The target is an MmcQ/YjbR family DNA-binding protein from Acidobacteriota.

Target sequence: MSLDRTRDFLLSLPRVEETLQWDNLVYWVLDKAVGGKMFAMMEPEPGGPHVAGFAVPADQFEPLLEIEGVRPAPYLARAQWVVVERWDVFTAAEWQHHLRAAHSRVEAKLPPRIQRLMELKQREYRVLVREKRAAAKSAGKK

Starting nanobody, numbered sequentially along the chain: QVQLVESGGGLVQPGRSLRLSCAASGYDDDDIGMAWYRQAPGKQRELVASIILGFFIKYADSVKGRFTISRDNGKNTVYLQMNSLKPEDTAVYYCNVDKDDYWGQGTQVTVSS

Co-folded model of the target and the binder:
Amino acid sequence: MSLDRTRDFLLSLPRVEETLQWDNLVYWVLDKAVGGKMFAMMEPEPGGPHVAGFAVPADQFEPLLEIEGVRPAPYLARAQWVVVERWDVFTAAEWQHHLRAAHSRVEAKLPPRIQRLMELKQREYRVLVREKRAAAKSAGKK
Amino acid sequence: QVQLVESGGGLVQPGRSLRLSCAASGYDDDDIGMAWYRQAPGKQRELVASIILGFFIKYADSVKGRFTISRDNGKNTVYLQMNSLKPEDTAVYYCNVDKDDYWGQGTQVTVSS
Repeated sequence: MSLDRTRDFLLSLPRVEETLQWDNLVYWVLDKAVGGKMFAMMEPEPGGPHVAGFAVPADQFEPLLEIEGVRPAPYLARAQWVVVERWDVFTAAEWQHHLRAAHSRVEAKLPPRIQRLMELKQREYRVLVREKRAAAKSAGKK
Repeated sequence: QVQLVESGGGLVQPGRSLRLSCAASGYDDDDIGMAWYRQAPGKQRELVASIILGFFIKYADSVKGRFTISRDNGKNTVYLQMNSLKPEDTAVYYCNVDKDDYWGQGTQVTVSS
């Protein structure tokens, strides 16, 4: 699976936001300003030790670590994440399965008030995000 | 609202070590990326190191192999271990959270004989 195809798939999932943070592509269930949470990341520059990482359902963490090229994400005791060394560790279907499962796991752990935002119509959601981003900027920046 | 407090700076001789700390409050800790920047007088602020979720770590070329960024699992604190310090490392060091424009007050590091 390629970086571009993986990006297109991630952006097709419900209420996914993409951010660029120190040259990493980061994927969120809902925008951070409304309480969204990360579920996946990709390293766009070639030659690094990993190509991607994602959140893992609890019952899949140990089975995934048995696969060559899949390693635990070392510093997050509360988030069970794995990192994947190469795109060819999984087929395209397997990548899509795991990334969809990461999205679902993170969505399911959101507080119920935040989970309900998944049900907004797109226009209502965009308005809320814009309002929350503006409020956060005013409160924290100056 | 976000608050960042840097500490651990000081005056040290070349070749010595310092450990900087950045305590953050007002965050949702689970998903923040954190970074150290530095700014010498008359120069632009530059990225020193960044860490997201413990596996996307990046360093400026000038500090690779000498500096280590880490995050405390039980606290909302990020560290910068600075070994083999050089006069060129003299700067105010700032911590920063994610793409938001939240900065601490900075901590001065001076490396001089």

All structures and effects described here are computed predictions, and none has been confirmed by experiment.

## Trial 1: positions 32 and 98

The binder receives two substitutions, Ile32 to Phe in CDR1 and Asp98 to Phe in CDR3. Ile32 only grazes target Lys32, while Asp98 forms a salt bridge with that lysine and a hydrogen bond to target Gln21. The pair is predicted to strengthen binding, and this design becomes the reference on which further substitutions are made. Phe98 lies against target Gln21, Trp22, Trp28 and Met38, whereas Phe32 just reaches Met38. Covering this largely nonpolar patch probably outweighs the lost polar bonds, although neither substitution is tested alone.

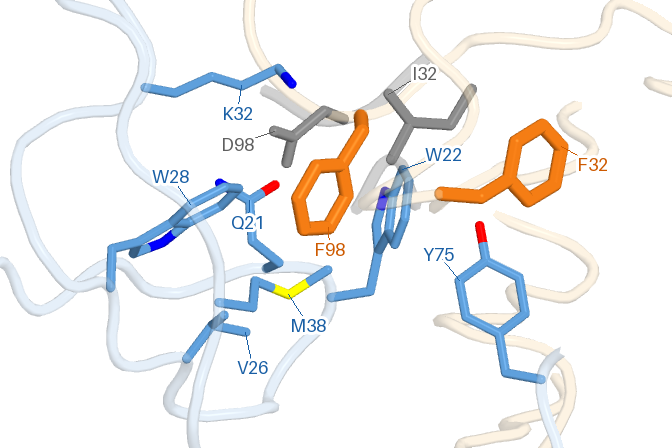
Asp98 to Phe and Ile32 to Phe near target Gln21, Trp22, Trp28, Lys32 and Met38, with old side chains gray, new ones orange and target residues blue. These views use one predicted model apiece and draw its polar contacts as dashes; the text follows the consensus of the predictions, so the two can differ.

## Trial 2: positions 51 and 53

CDR2 takes Ile51 to Met and Leu53 to Phe. Ile51 has marginal contact with target Trp22, and Leu53 rests on target Met38 and Trp81. Predicted binding is weaker, so the reference stands. Met51 remains peripheral and Phe53 adds target Leu76, but binder Phe56 loses target Val83. The larger ring may disturb the packing of its neighbor.

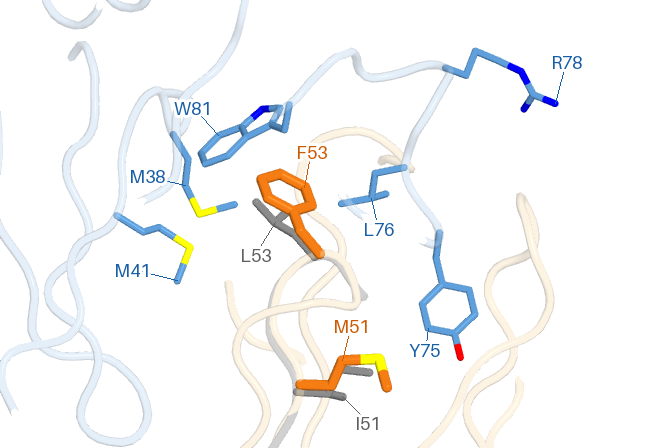
Leu53 to Phe and Ile51 to Met, with target Met38, Tyr75, Leu76 and Trp81.

## Trial 3: positions 30, 31 and 96

This trial combines Asp30 to Ser and Asp31 to Glu in CDR1 with Asn96 to Trp in CDR3. Of the three, only Asp31 is well engaged, touching target Trp28, Lys37 and Met38 and hydrogen bonding to the Met38 backbone. The variant is a poorer predicted binder and is dropped. Trp96 meets target Trp22, but Ser30 has no stable partner and Glu31 merely brushes Met38. The extra methylene of glutamate may spoil the hydrogen bond geometry.

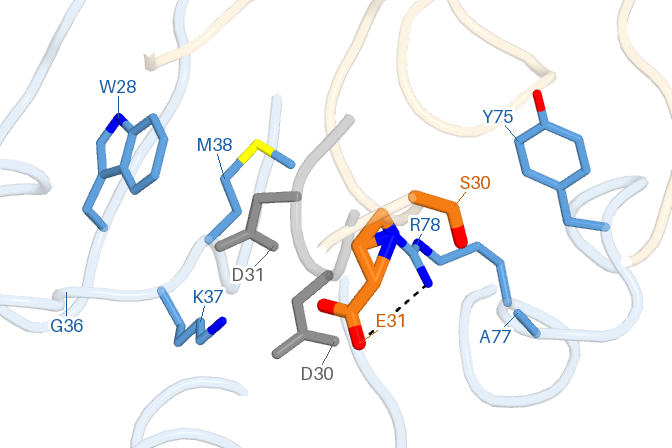
Asp31 to Glu and Asp30 to Ser beside target Trp28, Lys37, Met38 and Arg78.

## Trial 4: position 55

The single substitution Phe55 to Ser replaces a CDR2 ring that sits against target Ala73, Trp81 and Val83. It is predicted to be beneficial and is carried into the reference. Ser55 contacts target Pro74, and binder Phe32 gains target Leu76 and Ala79, although binder Asp31 loses its hydrogen bond. Binder Leu53 now reaches Val83, suggesting that removing the ring lets neighboring side chains settle onto the hydrophobic surface.

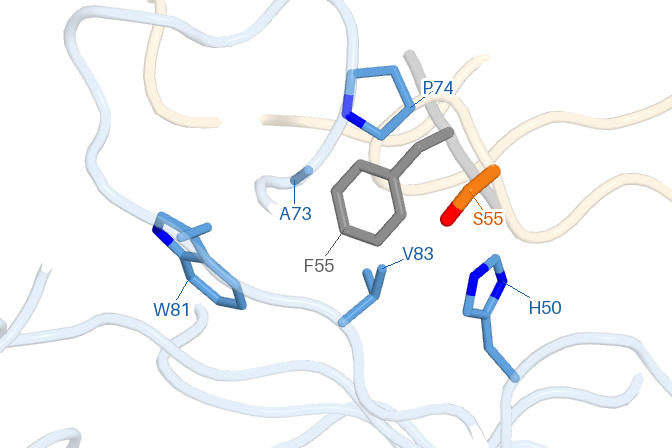
Phe55 to Ser among target Ala73, Pro74, Trp81 and Val83.

## Trial 5: positions 32, 33 and 53

The substitutions are Phe32 to Tyr, Gly33 to Ser and Leu53 to Asn. On the target, Phe32 touches Leu76, Ala79 and Trp81, Gly33 skims Trp22, and Leu53 spans Met41, Gly53, Leu76, Trp81 and Val83. This design is expected to be a much weaker binder and is discarded. Ser33 gains contact with Trp22, but Tyr32 disengages and Asn53 touches only target Met38 and Trp81. Polar groups probably suit this hydrophobic patch poorly, since burying them costs their bonds to water.

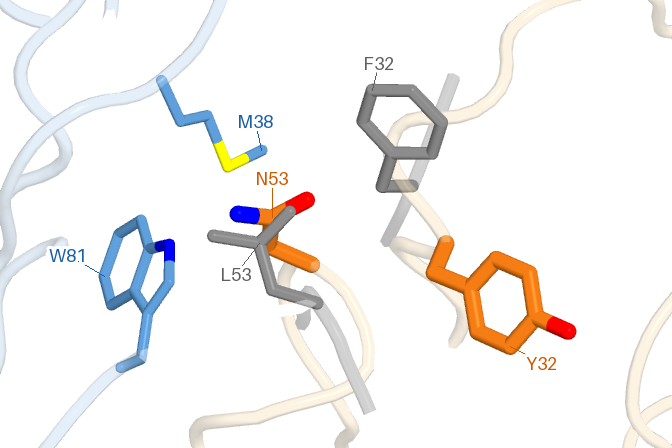
Leu53 to Asn and Phe32 to Tyr near target Met38 and Trp81, with the old binder superimposed on the new pose.

## Trial 6: position 53

Leu53 to Met alone alters the side chain lying among target Met41, Gly53, Leu76, Trp81 and Val83. The substitution is predicted to weaken binding, and leucine is retained. Met53 contacts target Met38, Leu76 and Trp81. Binder Asp31 recovers its hydrogen bond, but binder Phe32 loses target Leu76 and Ala79. Hydrophobicity alone seems insufficient, and the branched shape of leucine may be the better fit.

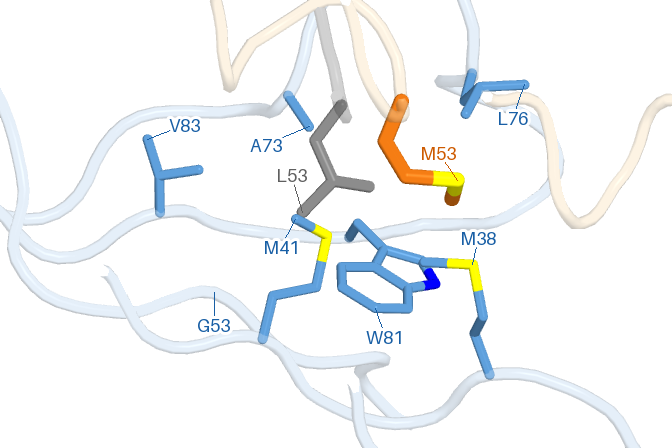
Leu53 to Met, surrounded by target Met38, Met41, Leu76, Trp81 and Val83.

## Trial 7: position 56

Phe56 to Tyr adds a hydroxyl to a CDR2 ring bordered by target Met41, Glu43, His50, Ala52 and Val83. Predicted binding is far weaker, and the reference is unchanged. Tyr56 touches only target Asn24 and His50, and binder Leu53 loses target Gly53 and Val83. The site likely lacks room or a bonding partner for the hydroxyl, so the ring is displaced.

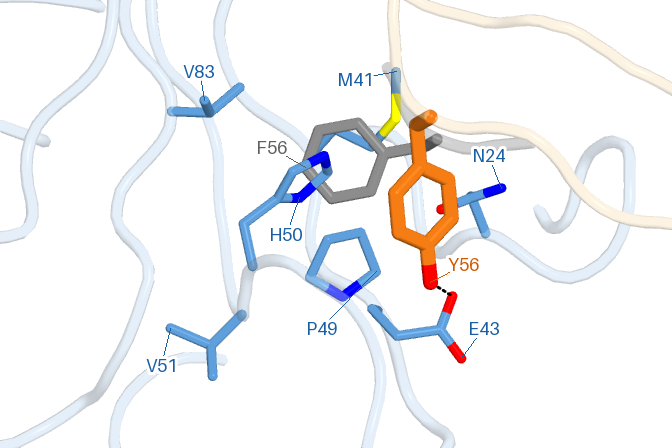
Phe56 to Tyr, with target Asn24, Met41, Glu43, His50 and Val83.

## Trial 8: positions 52 and 55

Ile52 to Val is paired with Ser55 to Trp in CDR2. Ile52 contacts target Trp22, Asn24 and Met41, and Ser55 contacts target Pro74. The combination is predicted to be roughly neutral and is not adopted. Val52 loses Asn24, while Trp55 lies against target His50, Arg71 and Val83 and hydrogen bonds to the backbone of target Pro72. Losses elsewhere, including the salt bridge from binder Asp28 to target Lys37, may cancel these gains.

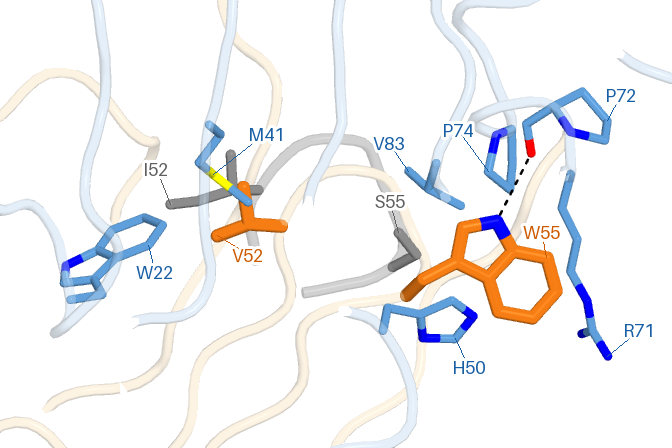
Ser55 to Trp and Ile52 to Val near target Trp22, Met41, His50, Arg71 and Pro72.

## Trial 9: positions 53, 55 and 100

Leu53 to Gly and Ser55 to Phe accompany Asp100 to Thr in CDR3. Leu53 fills the patch around target Trp81, Ser55 meets target Pro74, and Asp100 hardly reaches target Lys32. The result is a much poorer predicted binder and is set aside. Phe55 takes over target Met41, Trp81 and Val83, while Gly53 makes little contact and Thr100 none that persists. A ring at 55 apparently cannot stand in for leucine at 53.

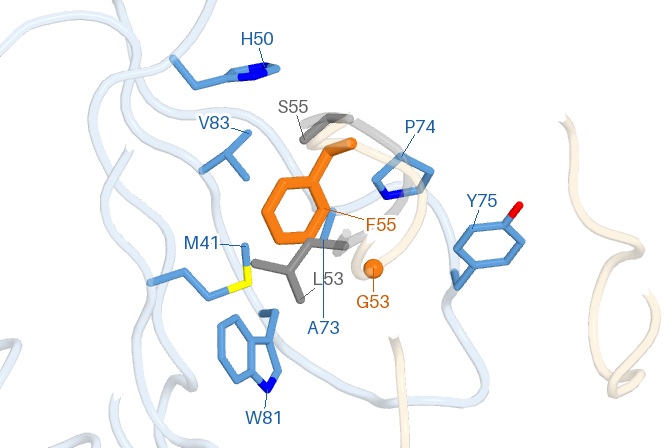
Ser55 to Phe and Leu53 to Gly, with target Met41, Pro74, Trp81 and Val83.

## Trial 10: positions 33, 56 and 98

Gly33 to Arg, Phe56 to Lys and Phe98 to Asp place a charge in each CDR. Gly33 skims target Trp22, Phe56 occupies the site around target Met41 and Val83, and Phe98 covers target Gln21, Trp22, Val26, Trp28 and Met38. Together they are predicted to be strongly deleterious and are not kept. No reliable binding arrangement emerges, so new contacts cannot be assigned. Exchanging two well-packed aromatics for charged groups is a plausible cause.

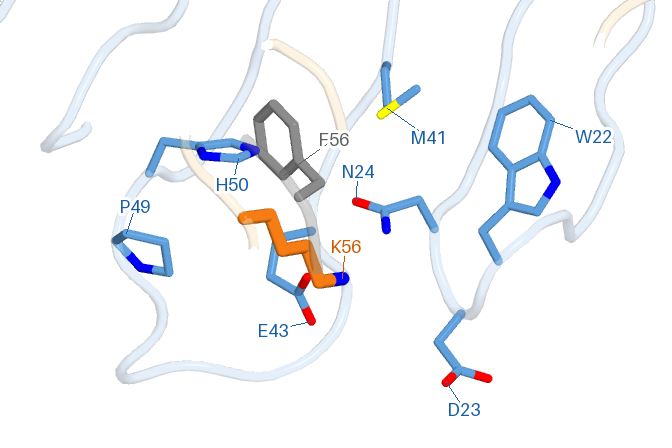
Phe56 to Lys, shown with target Asn24, Met41, Glu43 and His50.

## Trial 11: positions 54, 55 and 101

The binder takes Gly54 to Ala and Ser55 to Arg in CDR2, and Asp101 to Glu in CDR3. On the target, Gly54 brushes Pro74 and Tyr75, Ser55 touches Pro74, and Asp101 grazes Lys137 and Lys141. The variant is expected to be a weaker binder, leaving the reference in place. Ala54 finds no lasting partner, and Glu101 contacts Lys141. Arg55 hydrogen bonds to the backbone of target Pro72 but lies near target Arg71, where charge repulsion may contribute to the decline.

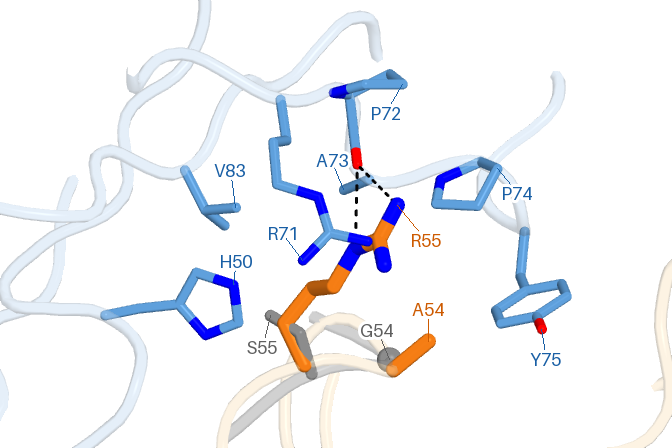
Ser55 to Arg and Gly54 to Ala beside target His50, Arg71, Pro72 and Pro74.

## Trial 12: positions 34, 54 and 102

Met34 to Arg, Gly54 to Trp and Tyr102 to Gln alter one residue in each CDR. Met34 lightly touches target Trp22, Gly54 brushes target Pro74 and Tyr75, and Tyr102 has no consistent contact. Predicted binding is stronger, and all three enter the reference. Trp54 lies across the target loop of Pro74, Tyr75 and Leu76. In the binder framework, Arg71 now leans on Tyr75 and Asn73 hydrogen bonds to it. Arg34 and Gln102 add no contacts, so the new aromatic surface is the likeliest explanation, though it is not isolated.

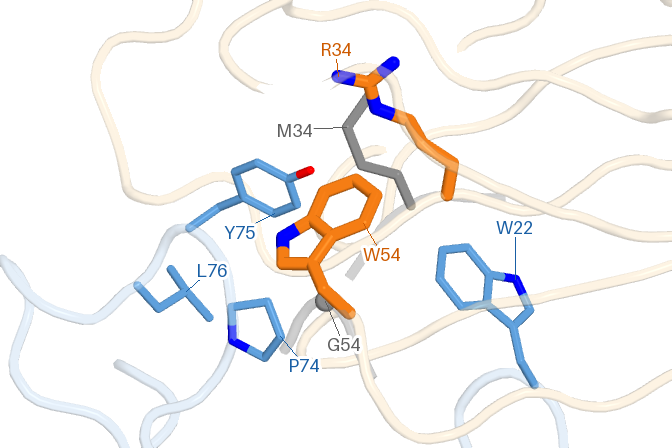
Gly54 to Trp and Met34 to Arg, with target Trp22, Pro74, Tyr75 and Leu76.

## Trial 13: positions 50 and 97

Ser50 to Asp in CDR2 is combined with Val97 to Leu in CDR3. Ser50 sits against target Trp22, which Val97 scarcely reaches. The pair is predicted to weaken binding greatly and is rejected. Asp50 stays against Trp22, Leu97 makes no stable contact, and binder Lys58 loses its hydrogen bond to the backbone of target Asp23. A carboxylate buried beside the tryptophan ring is probably costly.

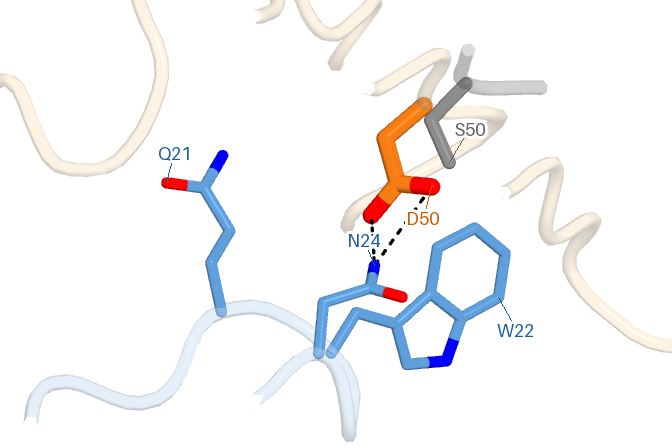
Ser50 to Asp next to target Gln21, Trp22 and Asn24.

## Trial 14: positions 55 and 98

The substitutions are Ser55 to Gly and Phe98 to Trp. In the current reference Ser55 contacts target His50, and Phe98 covers target Gln21, Trp22, Val26, Trp28 and Met38. This design is a far poorer predicted binder and is not retained. The binder shifts on the target, Trp98 exchanges Trp28 for target Met41, and Gly55 loses His50. The bulkier ring may overfill its site, although glycine could also loosen CDR2.

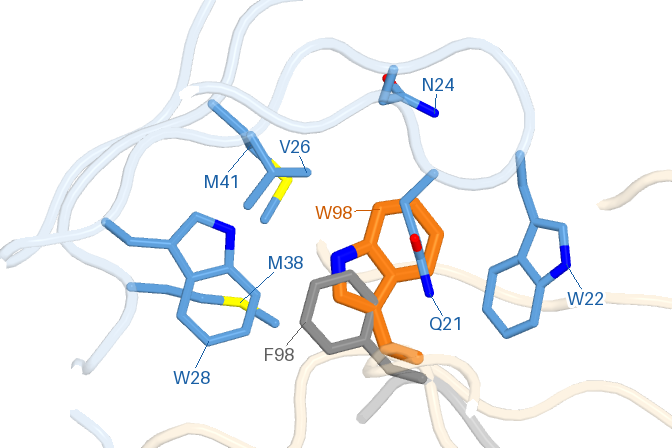
Phe98 to Trp among target Gln21, Trp22, Val26, Trp28, Met38 and Met41.

## Trial 15: positions 32 and 55

Here Ser55 to Gly comes with Phe32 to Met. Ser55 touches target His50, and Phe32 rests on target Met38, Leu76 and Trp81. Predicted binding is much weaker, so the reference holds. Met32 keeps the ring's partners and adds target Met41, but Gly55 is almost disengaged and binder Leu53 loses target Met38, Gly53 and Trp81. Either substitution could be unseating that leucine.

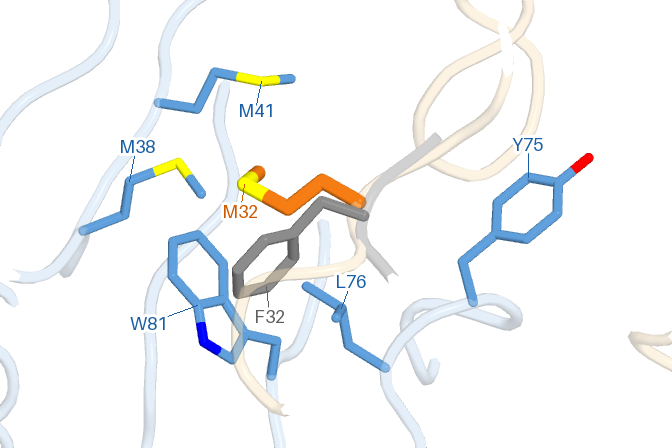
Phe32 to Met, with target Met38, Met41, Leu76 and Trp81.

## Trial 16: positions 55 and 58

CDR2 receives Ser55 to Ala and Lys58 to Met. Ser55 contacts target His50, while Lys58 forms a salt bridge with target Glu43 and a hydrogen bond to the backbone of target Asp23. The pair is predicted to be highly deleterious and is discarded. Ala55 touches target Val83, and Met58 only skirts target Trp22 and Asp23. Losing the positive charge beside two acidic residues is a likely cause, but loss of the serine hydroxyl may also matter.

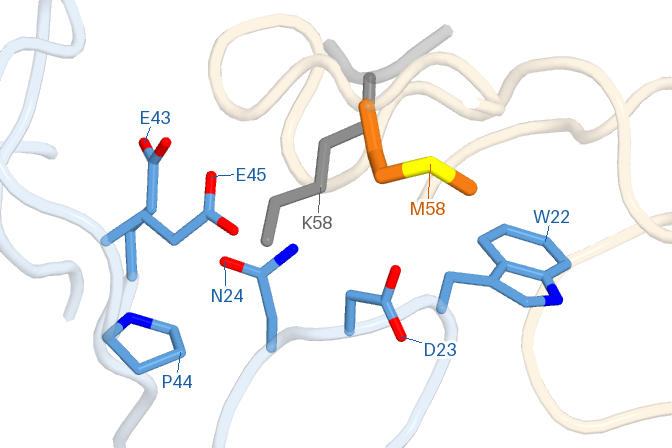
Lys58 to Met near target Trp22, Asp23 and Glu43.

## Final design and target preferences

The best design is the reference from trial 12, which is expected to be a much stronger binder than the start and has a confidently modelled interface. It carries Ile32 to Phe, Met34 to Arg, Gly54 to Trp, Phe55 to Ser, Asp98 to Phe and Tyr102 to Gln.

Final sequence: QVQLVESGGGLVQPGRSLRLSCAASGYDDDDFGRAWYRQAPGKQRELVASIILWSFIKYADSVKGRFTISRDNGKNTVYLQMNSLKPEDTAVYYCNVFKDDQWGQGTQVTVSS

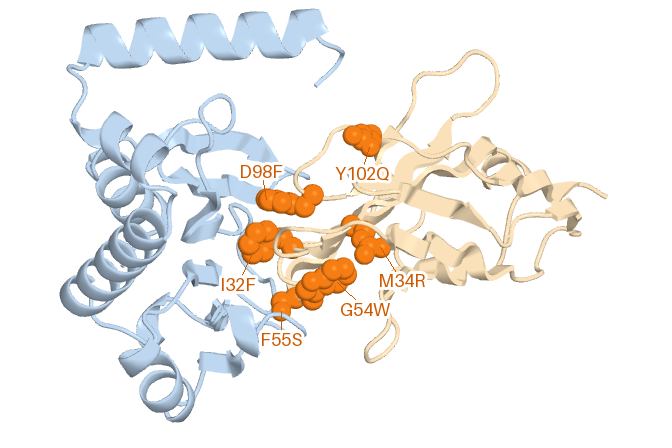
The whole final complex, with the target pale blue, the binder pale orange and side chains that differ from the start as orange spheres.

The predictions favor closely fitted hydrophobic side chains over the target's strands: binder Phe98 against target Val26, Trp28 and Met38, binder Phe32 and Leu53 around target Trp81, and binder Ile52 and Phe56 on target Met41. A large aromatic at binder position 54 appears to suit the target loop from Pro74 to Leu76, with serine beside it at 55. Binder Ala35, Tyr37, Leu47 and Ser50 give target Trp22 uncharged surroundings, while binder Lys58 and Asp29 pair with target Glu43 and Lys37, respectively.

The clearest choices to avoid, each predicted from a single substitution, are methionine at binder position 53, phenylalanine at 55 and tyrosine at 56. Combined substitutions argue less directly against polar groups at 32 and 53, charges at 50, 56 and 98, a larger ring at 98, arginine, glycine or alanine at 55, and removal of Lys58. Overall, the predictions favor added contacts only when the existing hydrophobic side chains stay well seated.